Mutating a nanobody against a C-type lysozyme inhibitor domain-containing protein

The target was a C-type lysozyme inhibitor domain-containing protein: MAPTSIRLPEPFIGRWDASPEACKATSEMRLIITQTGLTFWESAGRISAVTITRPDDVTVQADFSGEGEQWQRRLHLVLSADNQTLTIDDGKGGVRKRCP

The starting nanobody, numbered sequentially along its chain, was: QVQLVESGGGLVQTGGSLRLSCAASGRTSSIRIMGWFRQAPGKEREFVSSIYRSSGRTFYANSVKGRFTISRDNAKNTVYLQMNSLKAEDTAVYYCAAGEGIFGLVYRPNAYDYWGQGTQVTVSS

All structures and outcomes here were computed, and none was measured in an assay.

Round 1 made Phe103Leu and Asp113Asn in CDR3. Phe103 lay against target Phe40, Leu75 and Gly93, and Asp113 formed a salt bridge with target Lys92. With these mutations, the binder was predicted to bind far less avidly, and the parent (the best design so far) was kept. The variant could not be placed reliably on the target, so no contacts explained the drop.

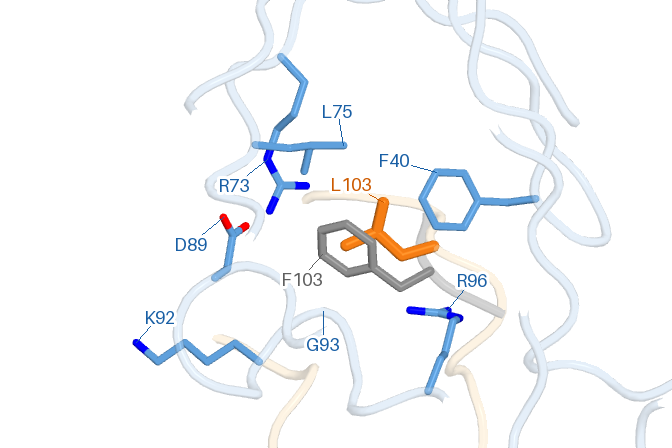
Phe103Leu near target Phe40 and Leu75, with the old side chain gray, the new one orange and target residues blue. In every panel, a dashed line is a polar contact in that particular model; the text counts only contacts that most of the models share.

Round 2 made Tyr52Phe and Arg57Asn in CDR2. Both original residues touched target Glu67, Arg57 through a salt bridge, and Arg57 also met target Trp41. Predicted affinity fell steeply, and the parent stayed. No dependable complex emerged, though losing a hydroxyl and a positive charge beside an acidic residue may have mattered.

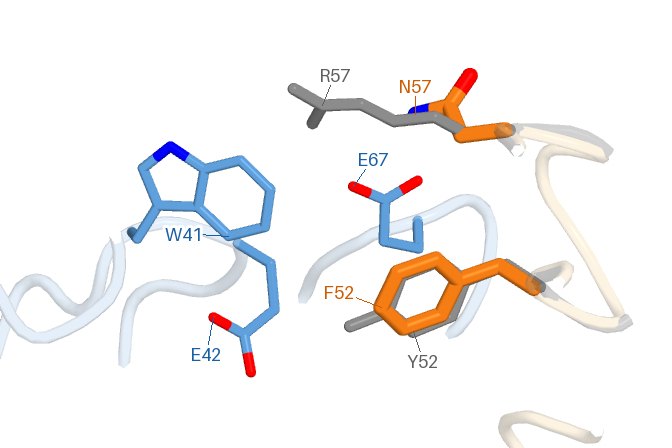
Tyr52Phe and Arg57Asn, overlaid on the parent's pose, near target Trp41, Glu42 and Glu67.

Round 3 made Gly104Asn in CDR3, where the glycine backbone hydrogen-bonded to target Glu42. This variant greatly underperformed the parent in predicted binding and was dropped. Its position on the target was uncertain, but the loop may need glycine's small size or unusual backbone angles.

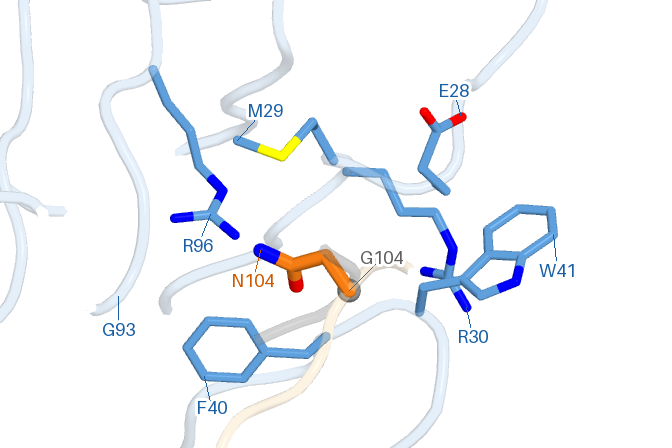
Gly104Asn near target Met29, Phe40 and Trp41.

Round 4 combined Ser54Phe in CDR2 with Leu105Glu in CDR3. Ser54 touched target Gly68 and hydrogen-bonded to Glu69, while Leu105 rested on target Met29 and Gly93. With both changes, the binder was expected to bind less avidly, so the parent remained. Phe54 only touched target Glu69, and binder Ser55 lost its backbone bond to target Glu67. Glu105 traded target Gly93 for a salt bridge with Arg96, which apparently did not repay the losses.

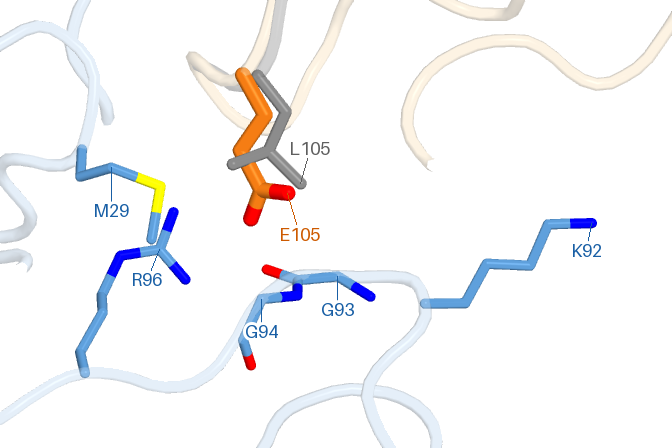
Leu105Glu near target Met29, Gly93 and Arg96.

Round 5 made Ser54Ala, beside target Gly68 and Glu69, and Asn110Gln, at a CDR3 position that only grazed target Gly91. Computed affinity increased, and the variant became the parent. Ala54 kept the packing without serine's hydrogen bond. Gln110 hydrogen-bonded to the backbone of target Gly91 and made a backbone bond to Lys92. Its longer reach may have helped, although neither mutation was tested alone.

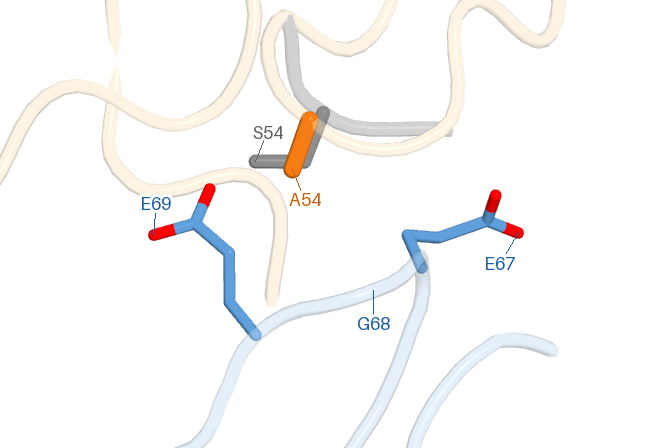
Ser54Ala beside target Glu67, Gly68 and Glu69.

Round 6 made Tyr52Arg, replacing a tyrosine that hydrogen-bonded to target Glu42 and leaned on Glu67. The binder carrying it fell far short of the parent in modelled binding and was set aside. Arg52 and Arg57 both formed salt bridges with target Glu42, but the Ser55 backbone bond went, as did contacts with target Gly68 and Trp41. Arginine seemed to pair charges at the expense of the CDR2 fit.

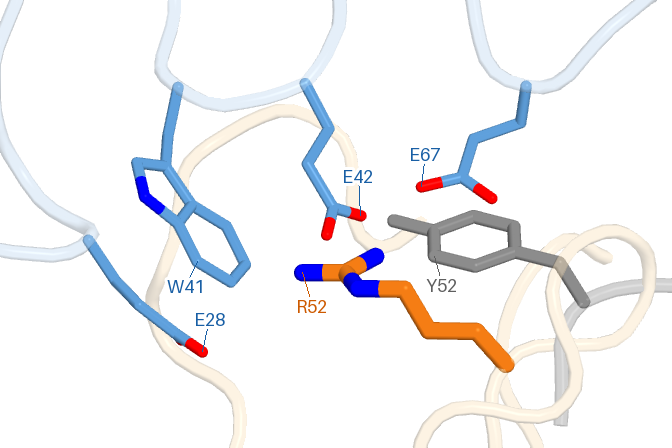
Tyr52Arg near target Trp41, Glu42 and Glu67.

Round 7 made Ser55Met in CDR2, where serine held target Glu67 through backbone and side-chain hydrogen bonds. With methionine, the binder was predicted to bind much as before, and the parent was retained. Met55 lay against target Glu67 and Gly68, and this packing perhaps offset the lost bonds.

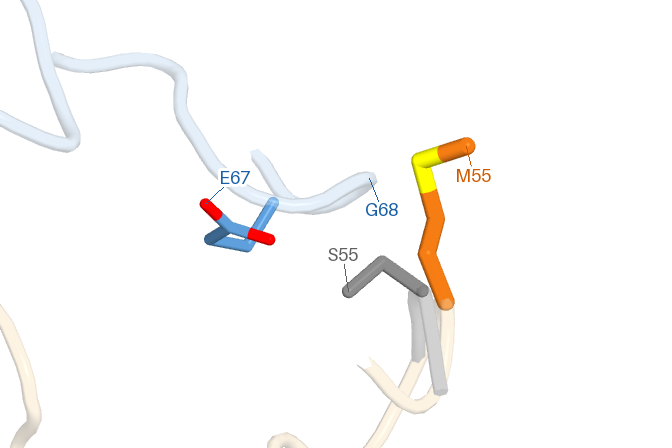
Ser55Met beside target Glu67 and Gly68.

Round 8 made Ile102Leu and Tyr107Phe in CDR3. Ile102 contacted target Trp71 and Arg73, and Tyr107 contacted target Glu28. Predicted affinity rose, and both mutations were carried forward. Leu102 kept only Trp71, Phe107 kept Glu28, and binder Phe103 lost a contact with target Ile88. These contacts did not explain the gain.

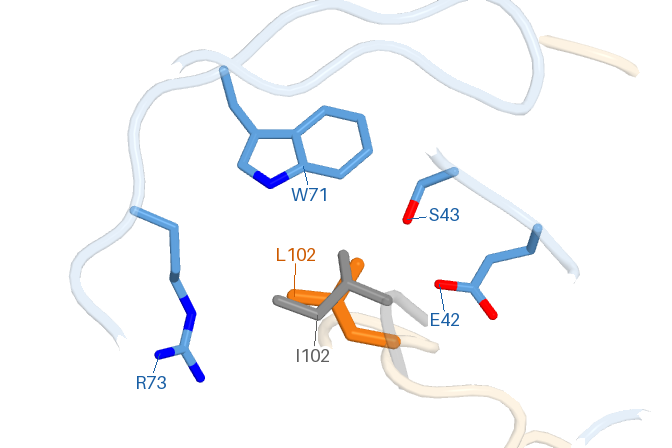
Ile102Leu near target Trp71 and Arg73.

Round 9 made Gly101Ala in CDR3, where glycine scarcely reached target Glu42. This variant outperformed the parent in predicted binding and replaced it. Ala101 settled against target Arg73, which lost its salt bridge to binder Glu100. Binder Tyr52 gained a hydrogen bond to target Glu42, and binder Arg53 a salt bridge to target Glu69. The methyl group probably filled a small gap or steadied the loop.

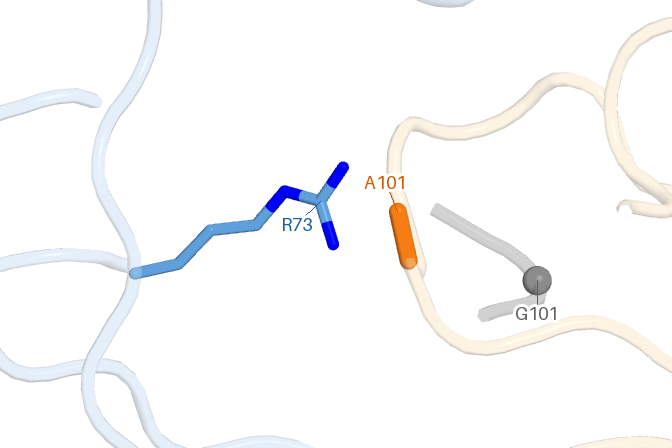
Gly101Ala beside target Arg73, with the old binder overlaid on the new pose.

Round 10 paired Phe59Lys in CDR2 with Leu105Glu. Phe59 rested on target Trp41, and Leu105 on target Met29, Gly93 and Gly94. With this pair, the binder was expected to bind less avidly, and neither was kept. Lys59 formed salt bridges with target Glu28 and Glu42, and Glu105 made a backbone bond to Glu28. However, binder Gly104, Val106 and Gln110 all lost contacts, suggesting that charges were poor substitutes for nonpolar packing here.

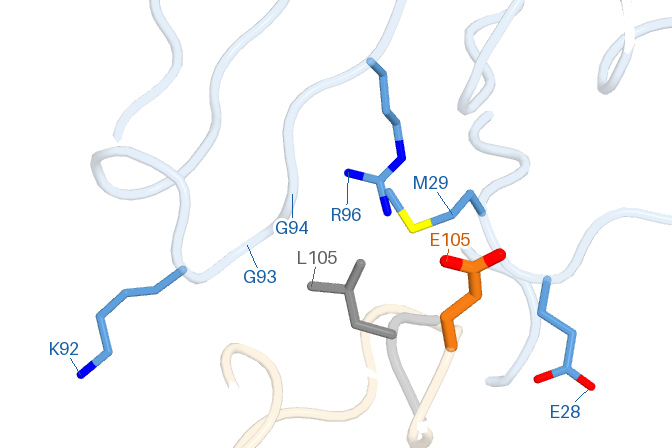
Leu105Glu near target Glu28, Met29 and Gly93.

Round 11 applied Tyr52Arg to the updated parent, whose tyrosine touched target Glu42 and Glu67. Computed affinity decreased sharply, and the parent stood. Arg52 paired with Glu67 this time, while binder Ala54 and Ser55 lost contacts with target Gly68 and Glu67. Arginine again appeared to unsettle its neighbours.

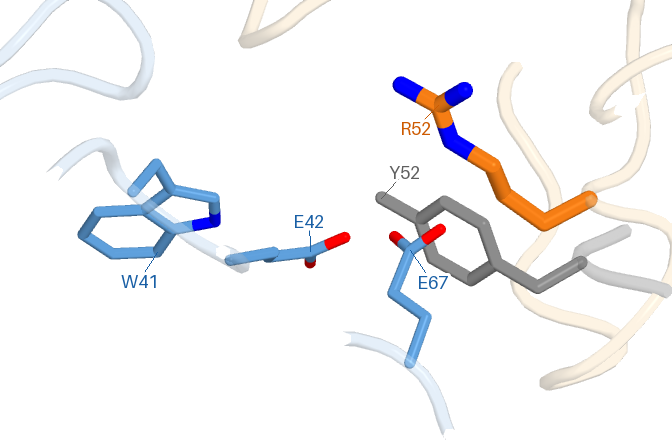
Tyr52Arg with target Trp41, Glu42 and Glu67.

Round 12 made Tyr52Phe and Arg57Leu. Tyr52 hydrogen-bonded to target Glu42, and Arg57 formed a salt bridge with target Glu67. The double mutant trailed the parent by a wide margin in predicted binding and was discarded. Phe52 kept the packing but not the hydrogen bond, and Leu57 hardly met Glu67. As in round 2, at least one of these polar groups seemed important.

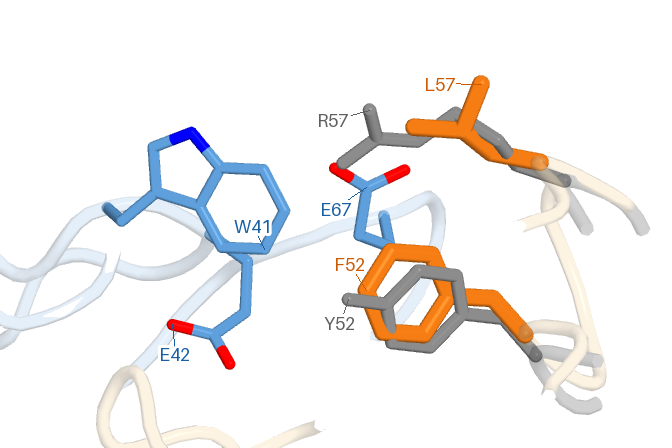
Tyr52Phe and Arg57Leu near target Glu42 and Glu67.

Round 13 made Phe103Leu and Ala111Gly in CDR3. Phe103 sat among target Phe40, Phe64, Arg73, Leu75 and Gly93, while Ala111 had no lasting target contact. With these mutations, the binder was predicted to bind more avidly, and it became the parent. Leu103 kept Phe40, Phe64 and Leu75 and added a backbone bond to target Glu42. Gly111 made no stable contact but may have eased the loop. The contrast with round 1 suggested that Asp113Asn or the surrounding sequence lay behind that earlier drop.

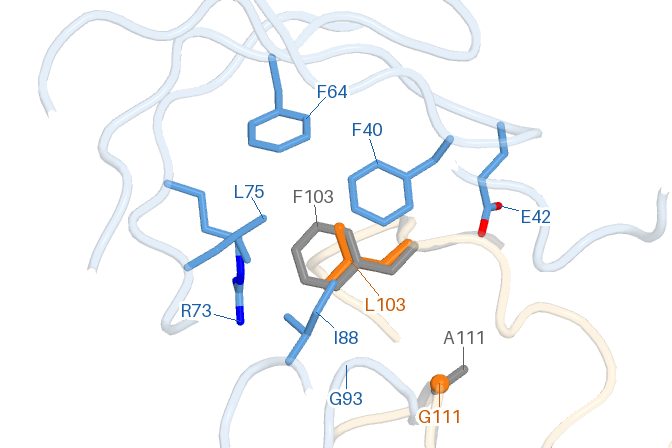
Phe103Leu and Ala111Gly, with target Phe40, Phe64 and Leu75.

Round 14 returned to Tyr52Arg, with the tyrosine still bonded to target Glu42 and touching Glu67. Modelled affinity dropped heavily, and tyrosine stayed. Arg52 formed a salt bridge with Glu42, but binder Leu103 lost its hold on target Glu42 and Leu75. In three parents, added charge had apparently failed to replace tyrosine's ring and hydroxyl.

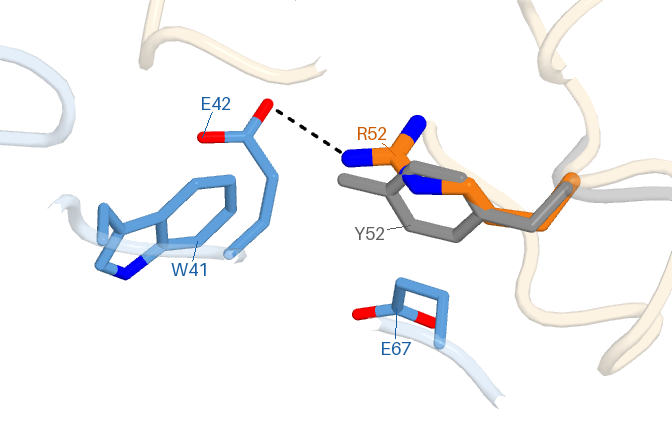
Tyr52Arg beside target Trp41, Glu42 and Glu67.

Round 15 made Tyr52Ala, facing target Glu42 and Glu67, and Leu103Tyr, facing target Phe40, Phe64 and Leu75. This binder underperformed the parent in predicted binding and was not kept. Ala52 lost Glu42, and Tyr103 lost Phe64 and its backbone bond to Glu42. Either could have been responsible, while new contacts from binder Arg57 and Phe107 to target Trp41 may have softened the loss.

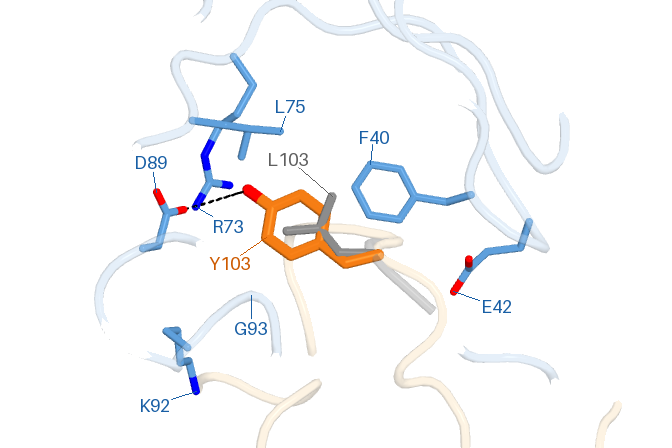
Leu103Tyr near target Phe40, Glu42 and Leu75.

Round 16 made Arg32Ile in CDR1 and Arg108Ser in CDR3. Arg32 paired with target Glu69 and lay on Trp71, while Arg108 paired with target Glu28 and lay on Met29. With both replaced, the binder was expected to bind far less avidly, and the parent remained. Ile32 kept the packing, but Ser108 had no consistent contact. Losing two salt bridges was the likely cost, though their shares could not be separated.

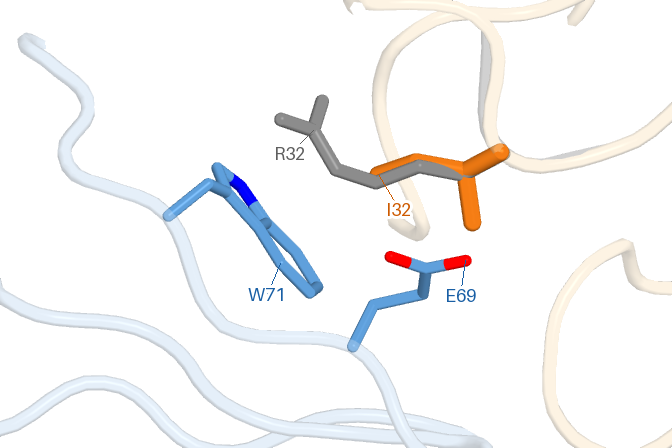
Arg32Ile beside target Glu69 and Trp71.

Round 17 made Leu103Ile and Tyr112Phe in CDR3. Leu103 contacted target Phe40, Phe64 and Leu75, and Tyr112 made a backbone bond to target Lys92. Predicted affinity decreased, and the parent was kept. Phe112 preserved its bond, whereas Ile103 gained target Gly93 but lost Phe64, Leu75 and the bond to Glu42. Isoleucine's branch near the backbone may have fitted poorly, although it was not tested alone.

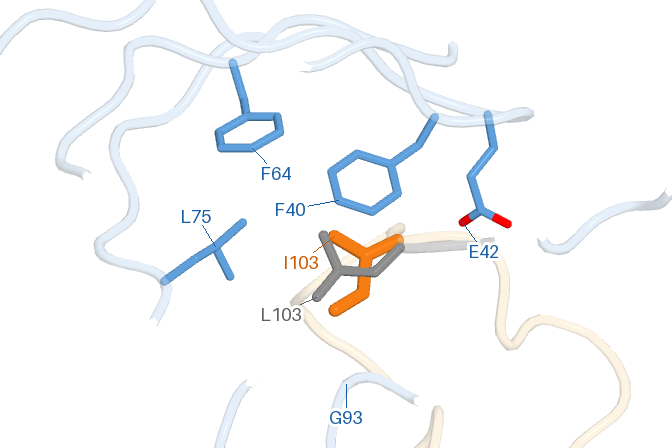
Leu103Ile near target Phe40, Phe64 and Leu75.

The best design came from round 13 and carried Ser54Ala, Gly101Ala, Ile102Leu, Phe103Leu, Tyr107Phe, Asn110Gln and Ala111Gly. It was predicted to bind far better than the starting nanobody, with a confidently modelled interface. Its sequence was: QVQLVESGGGLVQTGGSLRLSCAASGRTSSIRIMGWFRQAPGKEREFVSSIYRASGRTFYANSVKGRFTISRDNAKNTVYLQMNSLKAEDTAVYYCAAGEALLGLVFRPQGYDYWGQGTQVTVSS

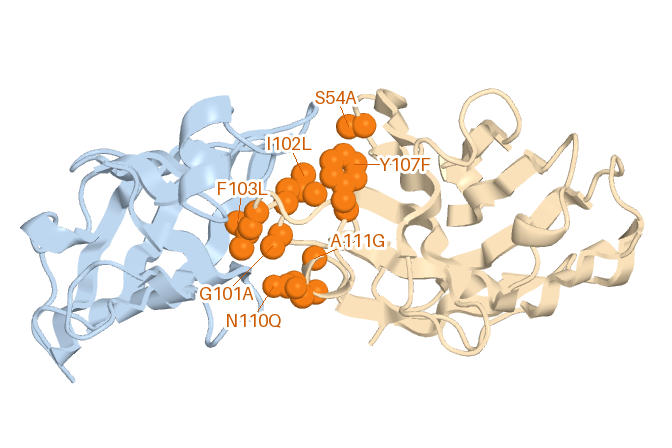
The final complex, with the target pale blue, the binder pale orange and side chains that differ from the start as orange spheres.

Overall, the predictions favored a binder that met the target's acidic residues with well-placed partners: Arg32 and Arg53 for target Glu69, Arg57 for Glu67, Arg108 for Glu28, and Tyr52 for Glu42. In CDR3 they favored compact nonpolar side chains, with Ala101 on target Arg73, Leu102 on Trp71, Leu103 among Phe40, Phe64 and Leu75, and Leu105 on Met29. The preferred design also kept Gly104, a small residue at 54, Phe59 on target Trp41, and Gln110 and Asp113 by target Lys92, while position 55 tolerated methionine. Many of these preferences rested on paired mutations. The predictions argued most directly against arginine at binder position 52 and asparagine at 104, and less directly against removing the interface arginines, placing tyrosine or isoleucine at 103, or putting charges at 59 and 105.